The target is the cellulose synthase operon protein YhjQ from Idiomarina.

Target sequence: MAIITVQSVFSGAGATTIAANLSNALLRQGTKLSTVDACSHNDLRLWYGMPLAQSGGWALGYLGKAPDSREFAFRSDFGATFLPLGEVSDKYDELTTQIESDPQQWLSWLKAGNDDWLIINLPSHCARLYQALIPYVDLHLSVWQAEPRVYPRMQQFINKQNLHSEVPNAFVFQENGVAPQLELNRDISNIINHELADEVLSPVGIMRDQHITEALATQQSCYEYSIAASANADFVELANWVVKKCSPA

Starting binder: SPGYWKQVMSLLAKILQWVEEDDDDEEFAERLKQFRQRIEKGLDDNDRAELRKILREFRDFLGDNPENEDGQWLYDLAQAMIDKGILSEDDDDS

Structure prediction before any mutation:
Amino acid sequence: MAIITVQSVFSGAGATTIAANLSNALLRQGTKLSTVDACSHNDLRLWYGMPLAQSGGWALGYLGKAPDSREFAFRSDFGATFLPLGEVSDKYDELTTQIESDPQQWLSWLKAGNDDWLIINLPSHCARLYQALIPYVDLHLSVWQAEPRVYPRMQQFINKQNLHSEVPNAFVFQENGVAPQLELNRDISNIINHELADEVLSPVGIMRDQHITEALATQQSCYEYSIAASANADFVELANWVVKKCSPA
Amino acid sequence: SPGYWKQVMSLLAKILQWVEEDDDDEEFAERLKQFRQRIEKGLDDNDRAELRKILREFRDFLGDNPENEDGQWLYDLAQAMIDKGILSEDDDDS
Repeated sequence: MAIITVQSVFSGAGATTIAANLSNALLRQGTKLSTVDACSHNDLRLWYGMPLAQSGGWALGYLGKAPDSREFAFRSDFGATFLPLGEVSDKYDELTTQIESDPQQWLSWLKAGNDDWLIINLPSHCARLYQALIPYVDLHLSVWQAEPRVYPRMQQFINKQNLHSEVPNAFVFQENGVAPQLELNRDISNIINHELADEVLSPVGIMRDQHITEALATQQSCYEYSIAASANADFVELANWVVKKCSPA
Repeated sequence: SPGYWKQVMSLLAKILQWVEEDDDDEEFAERLKQFRQRIEKGLDDNDRAELRKILREFRDFLGDNPENEDGQWLYDLAQAMIDKGILSEDDDDS
């Protein structure tokens, strides 16, 4: 059983996309898991076909001292279970403060006494939450894209996450939106990957694929939308690496 | 490595061209174009010292334009390149 967190280096880098589609690939390979939305945008539900008019989620239940997360789980038509954040807007800071004060209690509450993997979608602006969770996480994926602003945004992220001194073993940078046919994207990607150490890089980049955008528009995972999508192979490869990385020696 | 500073400065020129085409502030975009052209000439001339001077001038120009949103992140990029010593003589031949 493993705990995996996913965070965007900057808003729009694609942590929610990675969390949903990695979870789908892991589930299809036989991993028992729950995917948890801890991002204030409450957008993970779009990948699971949850009706937009349907309210509810785990956050208010947690603040309200529900005994565990089980009653807040949503099961998609394709058999995936996830925990939507729900509408929490004016209480989000209260929620994160409580988690930060006792992260193990929150993780236990999410597990609800089972051995399922947890894939947790974090907000991009969560340095304190990251610091509270990182001692208990098997893998933390910091998602980025090779867009023109990435270098100063990456430096700001490194500063806020306190990654200058010692980088946790669980920490990696995860490239998303790889587009080698685009000269500017390729050049930025090459420079960023050159600047980062190999041990802090995921070995699998997720290619830019229009099927991902189209899948979201139909409220499906990329695989459920189109088995032929090239991004499916990337998520399978990432899932294989994740299982190997998080498996006991 | 040899030539790494050329790759980074060439990328900066491409980023400036991208911003020139996207930024609504025509005066700011024209100034970016002027800096890009100076960078391109410095690259053609293989003039690392001149490029170092241009980079510092560019950072200073951006610091004088705090209201432009593109100027803000370009300042951070230029400052980061200066801080890493991309154009320092230490990375040249040895």

All structures here are model-generated, and the effects on binding are predicted from them rather than measured.

What happens when the binder's helix 4 receives the edit L to F at position 77?

Result: The modelled interface improves, and F77 is carried forward. Like leucine, it rests against target Y151 and P152, where its larger ring probably fits more fully. Binder D76, A80 and M81 gain contacts with target Q156, Q155 and Y151 respectively, while binder L11 loses target D187.

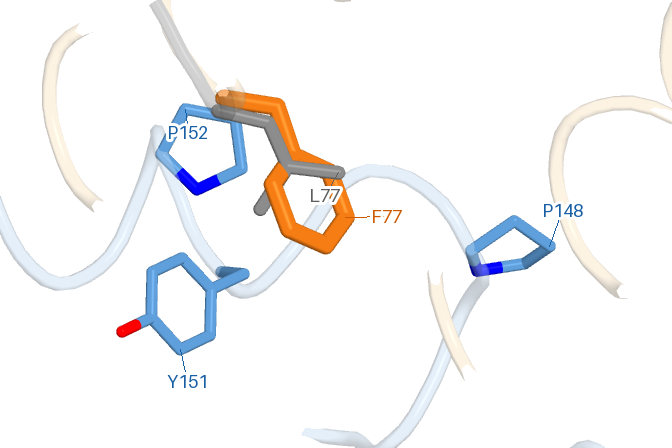
L to F at position 77, with the old side chain gray, the new one orange, and target P148, Y151 and P152 blue. Each close-up shows one of several predicted models, with close polar atoms joined by dashes; the discussion ignores those that don't recur across predictions.

What comes of pairing D to N at position 76 with F to R at position 77?

Result: Binding is predicted to diminish sharply, so both edits are dropped. Binder D76 hydrogen-bonds to target Q156 and F77 covers target Y151 and P152, whereas the variant cannot be placed reliably. Putting charge on that nonpolar patch may be costly, but neither edit is tested alone.

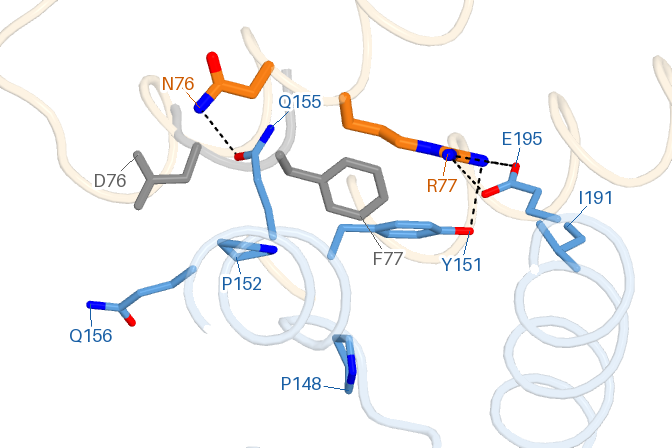
D to N at position 76 and F to R at position 77, near target Y151, P152 and Q156.

How does L to D at position 11, in binder helix 1, fare?

Result: By the model, this variant is far less likely to bind, and L11 stays. Leucine nestles against target I188 and I191; with aspartate, no dependable arrangement emerges. Burying a carboxylate against two isoleucines is probably unfavorable.

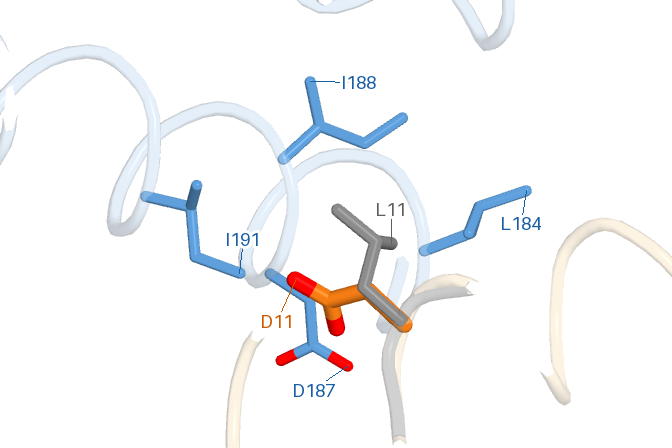
L to D at position 11, overlaid on the earlier design's pose beside target L184, D187, I188 and I191.

And the opposite charge, L to K at position 11?

Result: The modelled interaction gets much weaker, so leucine remains. Its contacts with target I188 and I191 again give way to an uncertain placement. Even with target D187 nearby, this site seems unsuited to either charge.

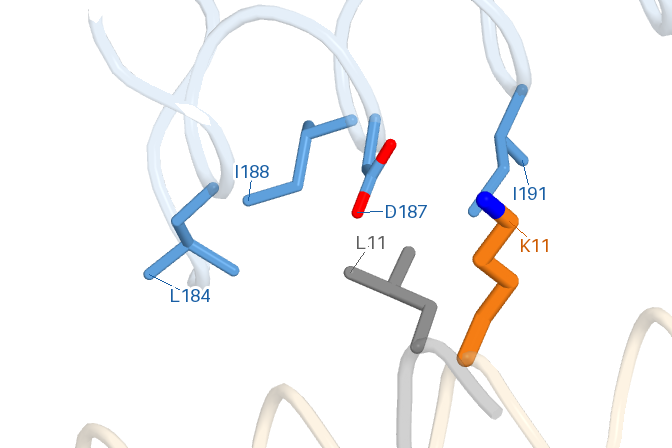
L to K at position 11, beside target D187, I188 and I191.

What does Q to A at position 7 do in the same helix?

Result: Predicted binding is essentially unchanged, and the running best keeps Q7. Both side chains only graze target I191, so there appears to be little to lose.

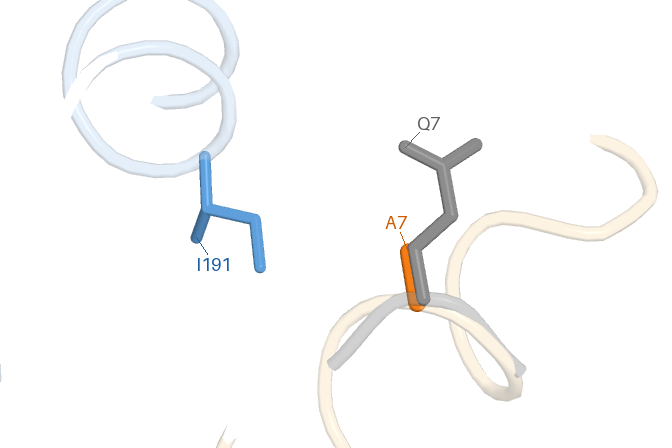
Q to A at position 7, near target I191.

What is the effect of N to D at position 46, in a binder loop?

Result: The modelled interaction holds about level, and the edit is not adopted. Neither residue makes lasting contact with the target, which probably explains why the added charge matters little.

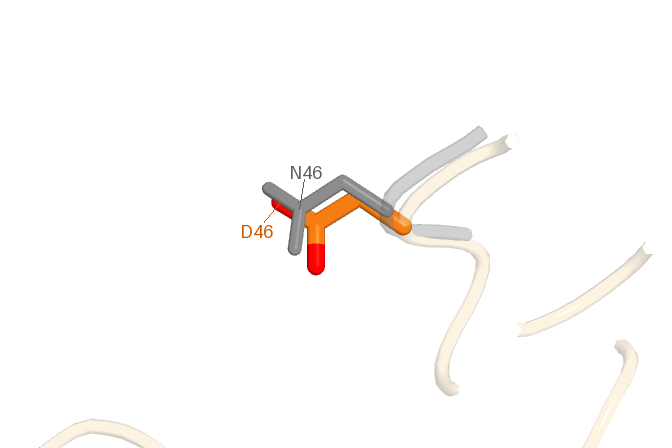
N to D at position 46, with no target residue close enough to draw.

Suppose one step combines L to F at position 11 with W to F at position 18?

Result: The modelled interface deteriorates badly, and neither edit is kept. In the running best, L11 meets target I188 and I191, and W18 meets target P148 and L184. The variant has no convincing docked position. Crowding at 11 or reduced coverage at 18 could contribute, but this step cannot separate them.

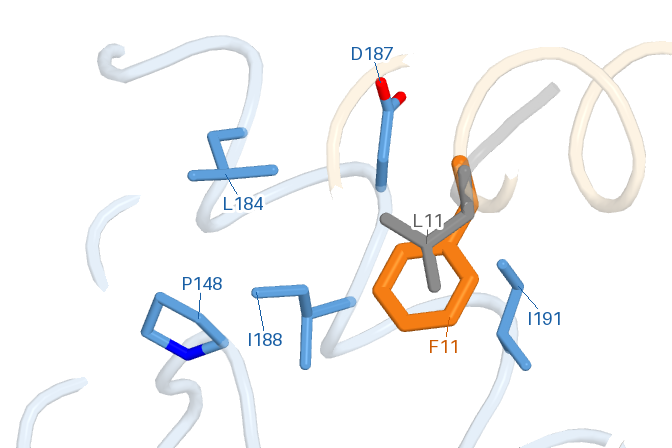
L to F at position 11, with target P148, L184, I188 and I191.

How does binder helix 4 respond to W to S at position 73?

Result: The design becomes much less likely to bind, by the model, so W73 is retained. Tryptophan lies across target P148 and R149, while the serine variant's placement is unresolved. A small hydroxyl side chain presumably cannot replace that broad ring surface.

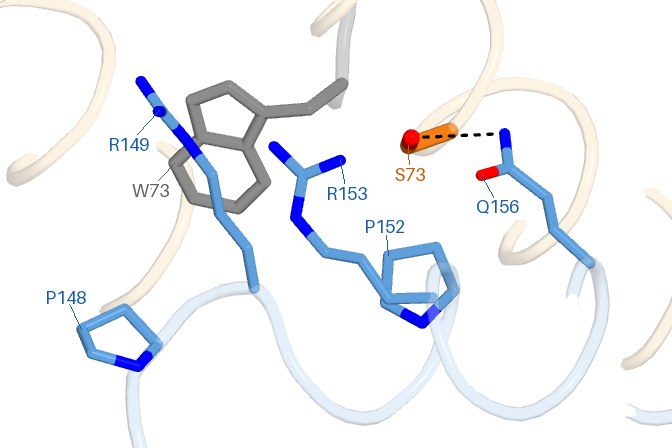
W to S at position 73, facing target P148, R149 and P152.

What about D to W at position 70, one turn earlier?

Result: This edit is predicted to diminish binding greatly and is discarded. Binder D70 only brushes target R149 here, though they form a salt bridge in the starting design. Tryptophan leans on that arginine, but binder W18 loses target L184. The lost charge and contact may outweigh the added packing.

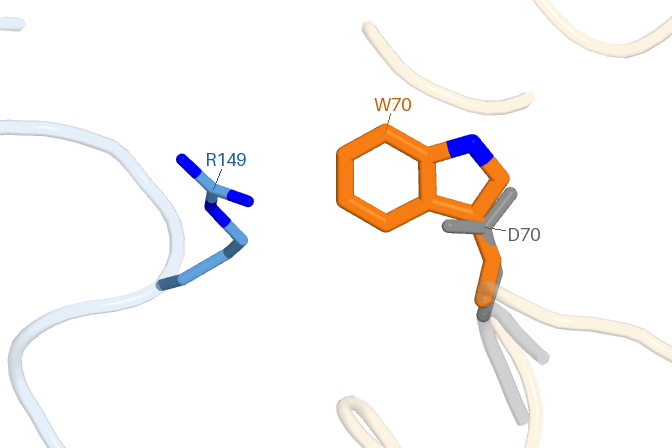
D to W at position 70, next to target R149.

Farther along helix 4, what follows from A to V at position 80?

Result: The modelled interaction gets stronger, and V80 joins the running best. Valine touches the same target residues as alanine, Y151 and Q155, and its two extra methyl groups plausibly fill the space more snugly.

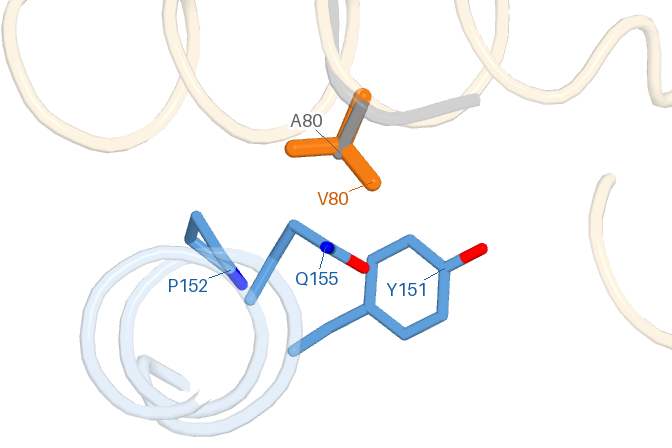
A to V at position 80, with target Y151, P152 and Q155.

What does L to F at position 11 do by itself?

Result: The modelled interface deteriorates severely, and leucine stays. Phenylalanine keeps target I188 and I191 and also reaches Y151. Binder I15 gains target P148, while binder D76 loses target P152. The bulky ring may shift the helices out of their better fit, despite the new contacts.

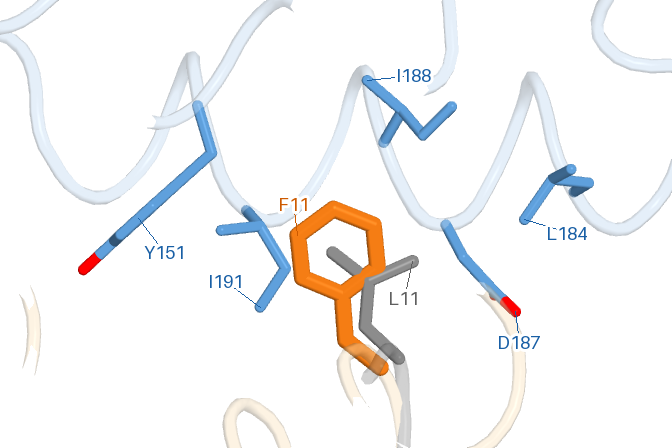
L to F at position 11, among target Y151, I188 and I191.

How do Y to H at position 4 and L to A at position 62 fare together?

Result: The pair is predicted to boost binding, and both are carried forward. In helix 1, H4 preserves tyrosine's contacts with target H194 and E195, including the E195 hydrogen bond, but gives up I191. Binder Q7 now settles against target I191, and binder I15 against target P148 and L184. Position 62, in helix 3, has no persistent target contact before or after. The smaller ring may let helix 1 sit closer, though either edit could be responsible.

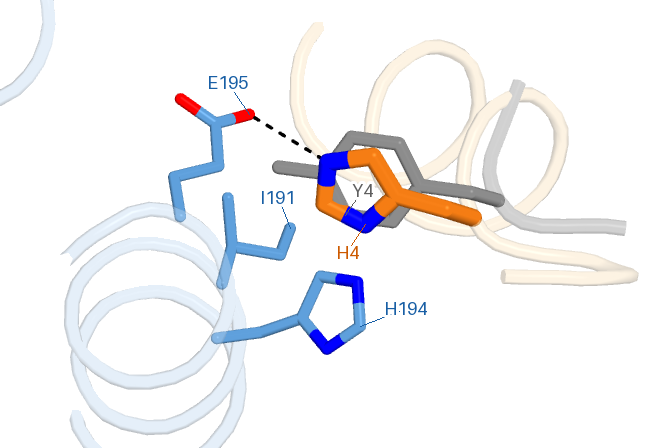
Y to H at position 4, beside target I191, H194 and E195.

What if D to N at position 76 accompanies K to R at position 84?

Result: The modelled interaction becomes far weaker, and both are set aside. Binder N76 still touches target P152 but lacks the hydrogen bond to target Q156, and binder V8 loses target I191. Arginine preserves lysine's hydrogen bond to target Q155 and salt bridge to target E195. The lost contacts may explain the decline, but neither edit can be singled out.

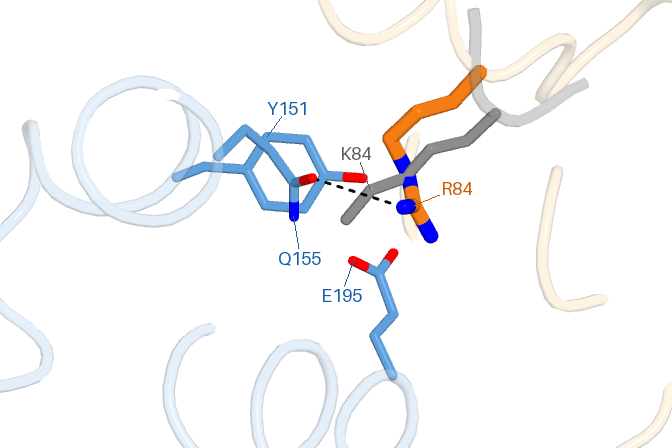
K to R at position 84, with target Y151, Q155 and E195.

Where does F to I at position 77 lead?

Result: By the model, binding is far less likely, so F77 remains. Isoleucine keeps target P152 but loses Y151, which binder M81 now touches. Binder I15 loses target P148 and L184, and binder D76 its hydrogen bond to target Q156. A shorter, branched side chain apparently cannot span this patch.

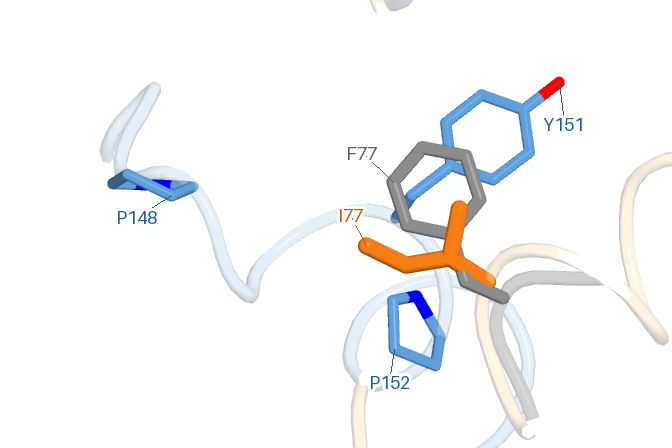
F to I at position 77, near target P148, Y151 and P152.

In binder helix 2, what does E to P at position 26 change?

Result: The modelled interface is about as good as before, and E26 is kept. Neither residue consistently engages the target. Proline can disrupt helices, but no clear cost shows here.

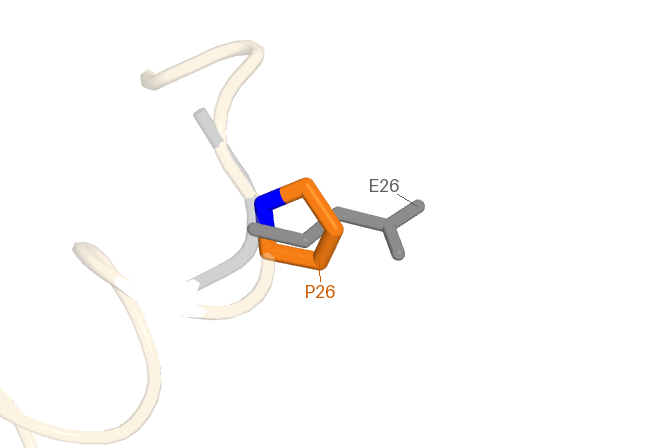
E to P at position 26, with no target residue near enough to show.

The overall best design carries H4, A62, F77 and V80. Its interface is confidently modelled, and its predicted binding is much stronger than the starting binder's.

Final binder: SPGHWKQVMSLLAKILQWVEEDDDDEEFAERLKQFRQRIEKGLDDNDRAELRKILREFRDFAGDNPENEDGQWLYDFAQVMIDKGILSEDDDDS

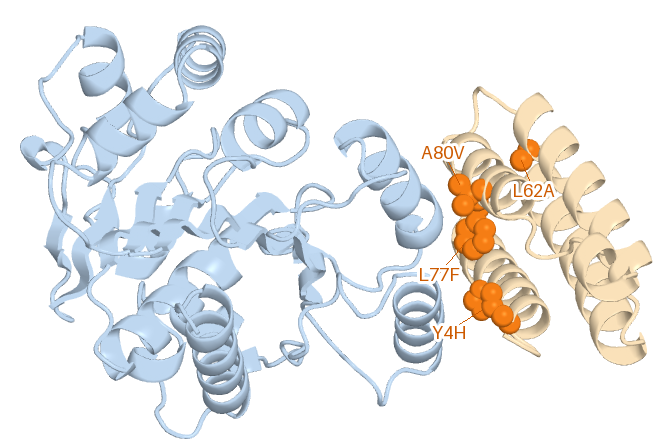
The final complex, with the target pale blue, the binder pale orange, and side chains that differ from the start as orange spheres.

Against this target, the predictions favor a closely fitted nonpolar core on binder helices 1 and 4. They prefer leucine at 11 against target I188 and I191, tryptophan at 73 over target P148 and R149, and phenylalanine at 77 and valine at 80 around target Y151 and P152. Binder V8, I15 and W18 extend this surface, though none is tested alone.

Around the core, the favored design pairs binder K14 with target E183 and D187, binder D70 with target R149, binder D76 with target Q156, and binder H4 and K84 with target E195. The predictions disfavor charge or a phenyl ring at binder position 11, tryptophan at 70, serine at 73, isoleucine at 77, and both combinations containing N76. Added bulk appears to help only where there is room for it.